Student: The target is a bacterial Fe2OG dioxygenase domain-containing protein: MYYLMGISLEEKIKKNFNLENSFDQVIINEYEPGQGISNHIDCVSCFEDIIISVSLLSSCVMQFSKDREQQEILLQPRSLLLLSGEARYHWKHGIKAVKNDKWSDTIIPRKRRISITFRKIKE

The starting binder is a nanobody: QVQLQESGGGLVQAGSSLRLACAATGSDDIIILMGWYRQAPGKQRGMVAIIFLPGVTLYADSVKGRFTISRDNAKNTVYLQMNSLKPEDTATYYCHAFTLGERGGRFESGNYWGQGTQVTVSS

The predicted pose of the binder on its target:
């Protein structure tokens, strides 16, 4: 399973992206229940247009916000999130510092989770 | 430790096809991505194609539409189908893998490269 933000729903699964560069930064983050990251936009002046994050071990709900709009995505283990366009530049993303996620009125307990984020550093 | 065994290189005429294979062996670590890079004499090593764990693919603009990366998950093997080969595709092709393993409760990443296979395209 994988997620593409900033692209229409029809492009979610089969989108091939043409990049002339390779990723040159990899960040591995480990989250325990109760840990999160504040809503943010990855540094616009630091990193190129495409950011890829792979999730492992367990799920979590990621928050996306822009002005007064909010959206949530359930990031499942072994899934890929690709951020481009609007999602990369105009929507803040974050993970609430909670021990349980609320998803479709269901409670999902947080467990140890790994994210692997690939970025290209701007010169 | 991951070992990458490349095969399928050779000398062909322009317009021909080749299929490269790279088998990853020697570890239970999770392979987050595999890919192909190439280096021609006097040039820097450049990305050709990458495939991520969930199956998302990336291509260099110079090969889009002609090359296809694919993966056999049961064999931890990736393939590069190279169609409509041109003299400018002449290079040494290197397999790459980025892995994640757990050692004593800590996650460790690994970057592995094959020895390379020569592809020569004559006009």

How does it sit?

Tutor: It covers a largely hydrophobic patch of strands and loops. Numbering each chain sequentially, the binder's CDR1 meets target Ile116 and Phe118, while CDR2 lies across a stretch including target Phe17, Ile52 and Leu80. CDR3 reaches target Val26 and Ile114, and its Glu102 forms a salt bridge with target Arg112. Every structure here, and every gain, loss or lack of change, is a computational estimate rather than a measurement.

Student: That's our first reference, then. I only have budget for variants that improve binding. Does I30K qualify?

Tutor: It doesn't; predicted binding drops sharply, and no reliable pose emerges. Ile30 in CDR1 has no consistent target contact, so lost contacts don't explain this. A lysine might sit poorly near target Leu56 and the positively charged Arg78.

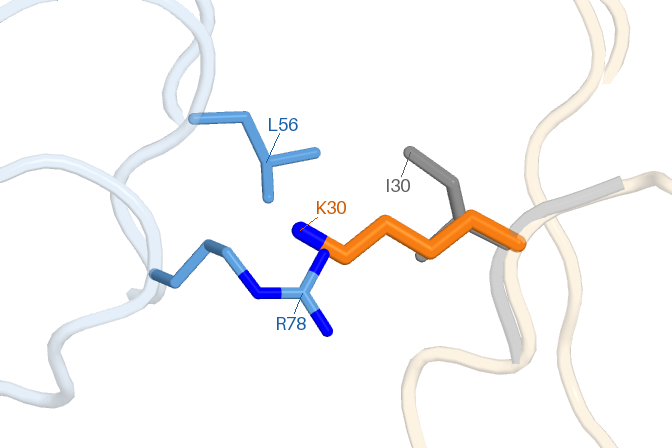
I30K laid onto the reference pose near target Leu56 and Arg78, with the old side chain gray, the new one orange and target residues blue. These views use one predicted model apiece and draw its polar contacts as dashes; a bond that most other predictions lack is treated as absent in the text.

Student: Would L53Y be a step backward for this binder?

Tutor: Yes, predicted binding worsens greatly. Leu53 in CDR2 rests against target Arg78, whose side chain has a hydrocarbon stem. With tyrosine, the binder can't be placed with confidence, perhaps because a long, rigid ring doesn't fit there.

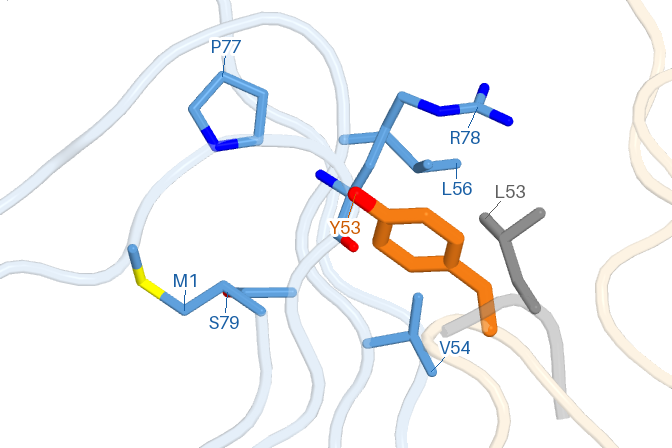
L53Y laid onto the reference pose, with target Val54, Leu56 and Arg78.

Student: If I32L/F98W/E102D/S109R went in, would the complex be more or less stable?

Tutor: Much less stable, by prediction, with no trustworthy pose. In the reference, binder Ile32 contacts target Ile116 and Phe118, binder Phe98 contacts target Val26 and Phe118, and binder Ser109 grazes target Ile28. Tryptophan could crowd the patch, or the shorter aspartate could strain the salt bridge to target Arg112, but no mutation can be singled out.

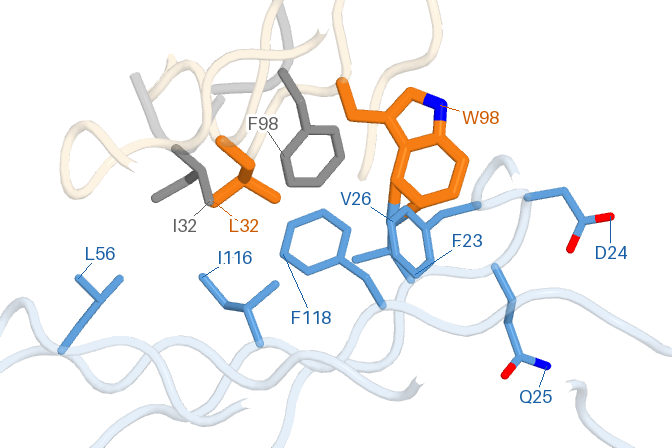
F98W and I32L, with target Val26, Ile116 and Phe118.

Student: What is the impact of I32T on binding strength?

Tutor: Predicted strength decreases a great deal. Thr32 in CDR1 keeps target Ile116 but loses Phe118, although binder Leu100 gains target Ile28. The likely cost is a hydroxyl in hydrophobic surroundings, where it has little to hydrogen-bond with.

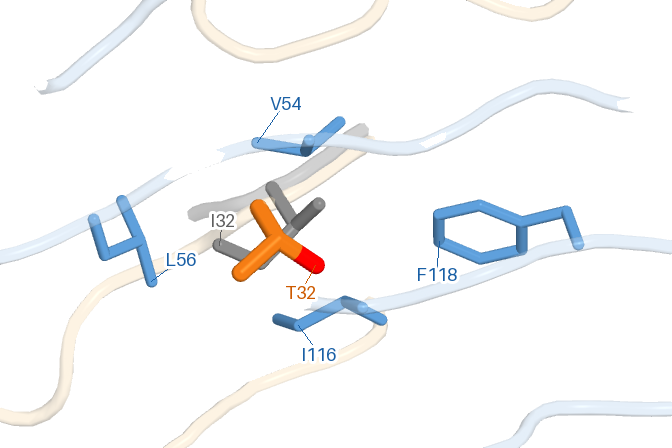
I32T, with target Val54, Leu56, Ile116 and Phe118.

Student: What do you predict for complex formation with L33F?

Tutor: It is predicted to be strongly disfavoured. This CDR1 position touches target Phe118 as either leucine or phenylalanine, while binder Phe107 loses target Leu57. The larger ring may nudge the binder out of position, though these small changes hardly account for the size of the drop.

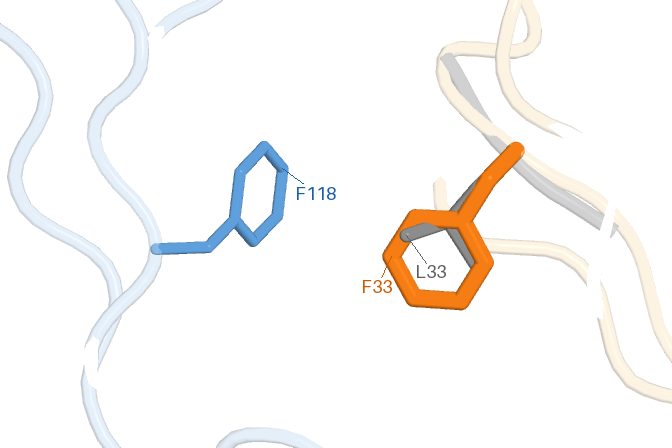
L33F beside target Phe118.

Student: Does F107Y earn a place in my budget?

Tutor: It does; predicted binding goes up, and this variant becomes the reference. Tyr107 in CDR3 lies against target Leu57, Arg112 and Ile114, just as phenylalanine does. The added hydroxyl may suit a partly polar spot near target Glu30, but the contacts show no new bond to explain the gain.

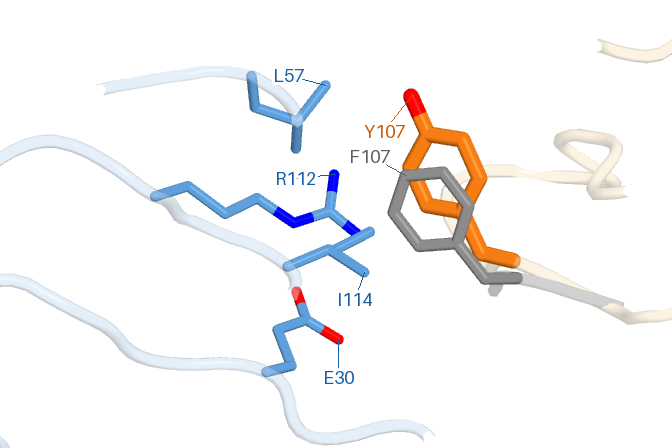
F107Y, with target Glu30, Leu57, Arg112 and Ile114.

Student: Would I32V/L53I/P54S/R106K be a step backward?

Tutor: No, a predicted step forward, so all of these join Tyr107 in the reference. Binder Ser54 keeps proline's contact with target Leu80, adds Ser79 and makes a backbone-to-backbone hydrogen bond with target Met1. Unlike proline, serine has a backbone NH to donate, which may help. Binder Ile53 holds target Arg78 and adds Leu56, and binder Lys106 brushes target Arg112.

Binder Val32 keeps target Ile116 but gives up Val54 and Phe118, which suggests that threonine's problem there is polarity more than size. Elsewhere, binder Ile30 and Leu100 gain target Leu56 and Ile28 respectively, while binder Met47 and Phe98 lose target Ser22 and Phe118. The credit belongs to the set.

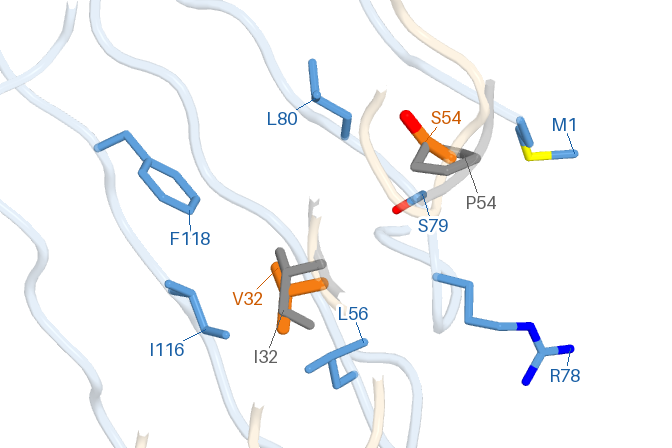
P54S and I32V, with target Met1, Ser79, Leu80, Ile116 and Phe118.

Student: With L33R/F52V/G105Q/S109L, is the complex more or less stable?

Tutor: Far less stable in the prediction, which finds no dependable pose. Arginine brings charge where binder Leu33 meets target Phe118. Valine removes the ring that binder Phe52 sets against target Ile52, Val54, Leu80 and Phe118. Glutamine could distort the loop where binder Gly105 hydrogen-bonds through its backbone to target Arg112, while binder Ser109 only skims target Ile28. Any combination might be responsible.

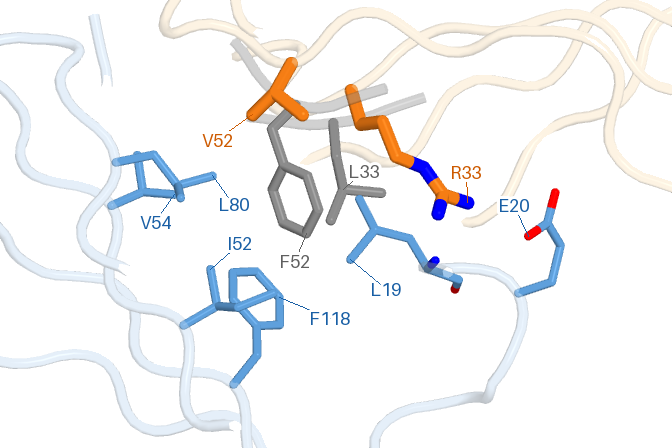
F52V and L33R, with target Ile52, Val54, Leu80 and Phe118.

Student: How does K106R affect binding strength?

Tutor: Predicted strength is essentially unaffected, so Lys106 stays. Either residue at this CDR3 position only brushes target Arg112. Binder Phe98 regains target Phe118, while framework Asp61 loses a hydrogen bond to target Asn18. Since this restores the original arginine, R106K probably contributes little to the earlier gain.

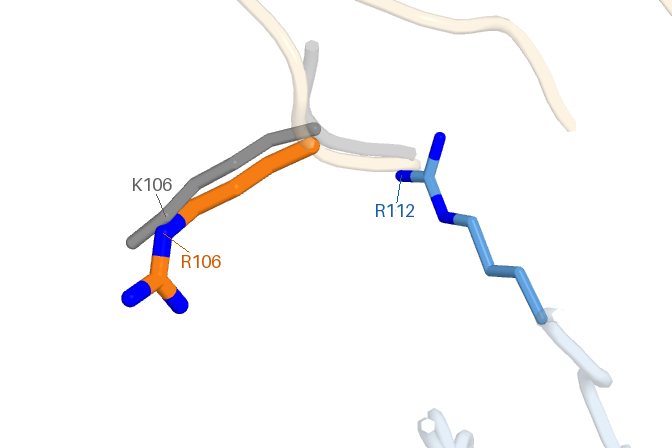
K106R beside target Arg112.

Student: What outcome do you expect for complex formation with F52M?

Tutor: It is predicted to be heavily disfavoured, with no convincing pose. Phe52 in CDR2 spans target Ile52, Val54, Leu80 and Phe118, all on strands. Methionine is hydrophobic too, but its thin, flexible chain presumably can't replace a broad, rigid ring.

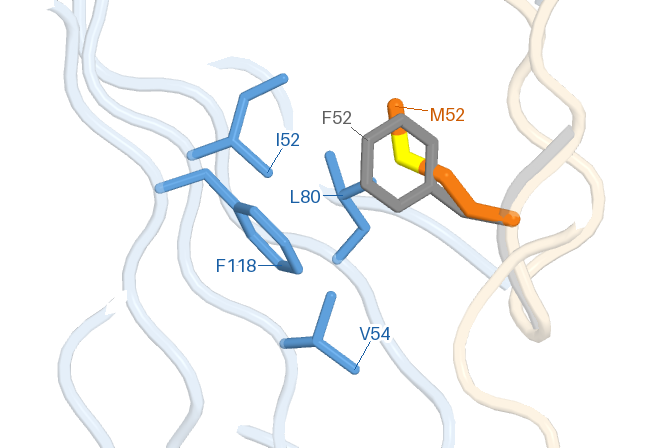
F52M laid onto the reference pose, with target Ile52, Val54, Leu80 and Phe118.

Student: On my budget, does K106I qualify?

Tutor: It doesn't; predicted binding falls steeply. Ile106 loses only a glancing touch on target Arg112, and binder Val32 and Phe98 even gain target Val54 and Phe118, so the contacts don't explain it. Perhaps the loop accommodates long, charged lysine or arginine better than a branched hydrophobic residue.

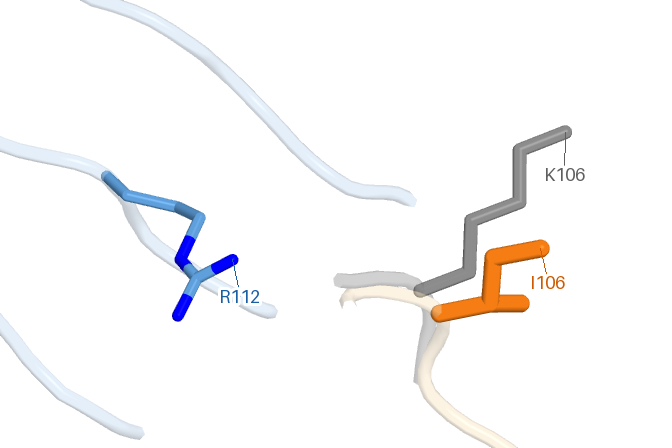
K106I beside target Arg112.

Student: Would T57S be a step backward?

Tutor: No, the prediction is more like standing still, and the reference keeps Thr57. That CDR2 residue just grazes target Asn16 and Phe17, and serine makes no lasting contact. Binder Phe98 picks up target Phe118 as binder Ser54 loses target Leu80. Threonine's methyl group seems to matter little at this edge.

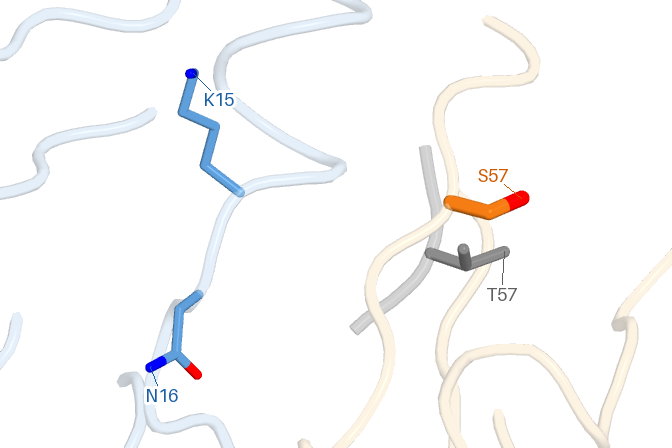
T57S, with target Lys15 and Asn16.

Student: Would V32P/F52Y/S54T/F98I make the complex more or less stable?

Tutor: Much less stable, as modelled. Binder Pro32 and Tyr52 keep their predecessors' partners. Binder Thr54 adds target Arg78 but loses the backbone bond to Met1, and binder Ile98 keeps target Val26 while trading Ile116 for Phe23 and Phe118. Binder Leu33 also gains target Phe23, binder Ile30 loses target Leu56, and binder Tyr107 exchanges target Leu57 for packing and a backbone hydrogen bond with Glu30.

New contacts evidently needn't mean a better fit. The lost Met1 bond or a buried Tyr52 hydroxyl could be costly, but neither is isolated.

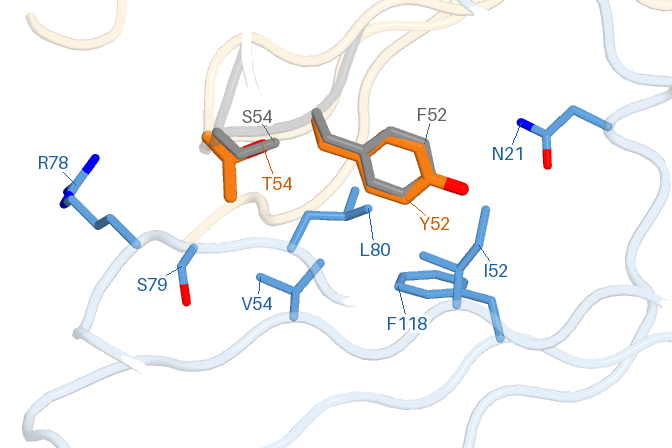
F52Y and S54T, with target Ile52, Val54, Arg78, Ser79, Leu80 and Phe118.

Student: What does V56G/L58I/Y59N/Y107R do to binding strength?

Tutor: Predicted strength decreases sharply, and the pose becomes unreliable. In the reference's CDR2, Val56 covers target Tyr2 and Leu80, Leu58 meets target Phe17, Leu19 and Phe23, and Tyr59 leans on target Asn16. The mutations remove or reshape that packing, and replace binder Tyr107 with a positive charge near target Arg112. Their separate effects are unknown.

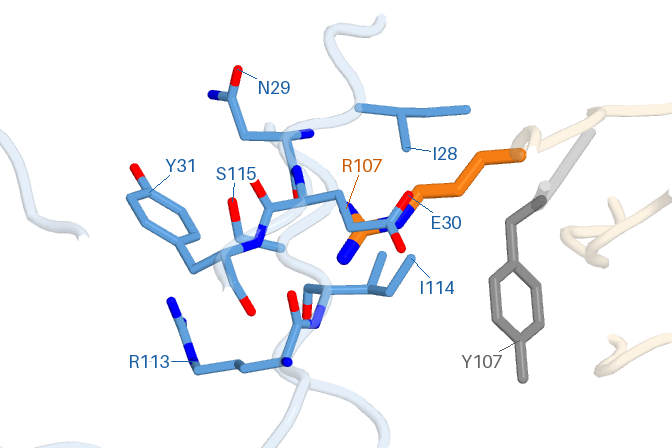
Y107R laid onto the reference pose, with target Ile28, Glu30, Arg113 and Ile114.

Student: What is the prediction for complex formation with I53Q?

Tutor: It is predicted to be strongly disfavoured, without a credible pose. Binder Ile53 nestles against target Leu56 and Arg78, and a polar amide probably suits that spot poorly. Together with L53Y, this suggests a need for a compact aliphatic side chain.

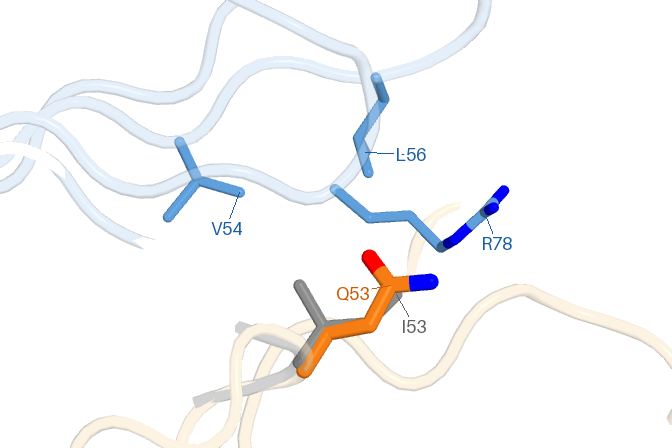
I53Q laid onto the reference pose, with target Val54, Leu56 and Arg78.

Student: Is F52L worth my budget?

Tutor: It isn't; predicted binding goes far down, and the binder has no well-supported placement. Leucine, like methionine, seems unable to fill the space that binder Phe52 occupies among target Ile52, Val54, Leu80 and Phe118. Hydrophobicity alone appears insufficient there.

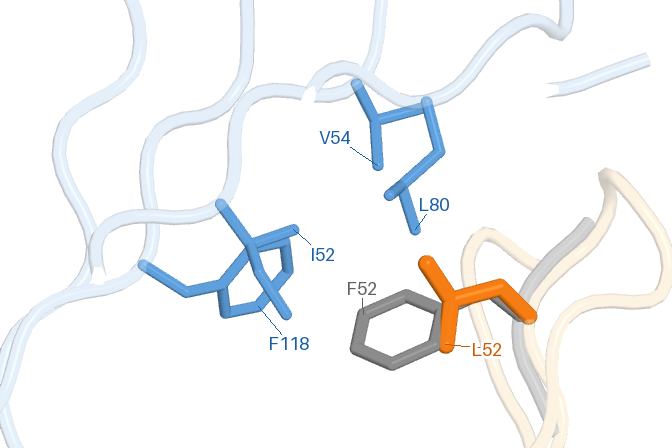
F52L laid onto the reference pose, with target Ile52, Val54, Leu80 and Phe118.

Student: Which design comes out best overall?

Tutor: The one carrying I32V/L53I/P54S/R106K/F107Y, which has a confidently modelled interface and is predicted to bind far better than the start: QVQLQESGGGLVQAGSSLRLACAATGSDDIIVLMGWYRQAPGKQRGMVAIIFISGVTLYADSVKGRFTISRDNAKNTVYLQMNSLKPEDTATYYCHAFTLGERGGKYESGNYWGQGTQVTVSS

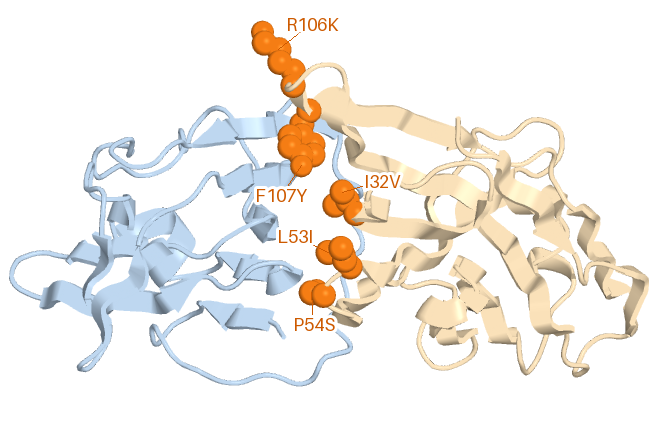
The final complex, with the target pale blue, the binder pale orange and side chains that differ from the start as orange spheres.

Student: So what does this target want from a binder?

Tutor: The predictions favour closely fitted hydrophobic side chains over its strands. On the binder, that means phenylalanine at 52, a compact aliphatic residue such as isoleucine at 53, valine or isoleucine at 32, leucine at 33 and isoleucine at 30. Binder Val56, Leu58, Phe98 and Leu100 extend that packing, though none is varied alone.

Around this core, the favoured design has Ser54 bonding through its backbone to target Met1, with Glu102 and the Gly105 backbone holding target Arg112. Tyrosine is preferred to phenylalanine at binder position 107, while 106 accepts lysine or arginine and 57 accepts threonine or serine.

The predictions argue against polar side chains at binder positions 32 and 53, bulky rings at 33 and 53, lysine at 30, isoleucine at 106, and giving up the ring at 52.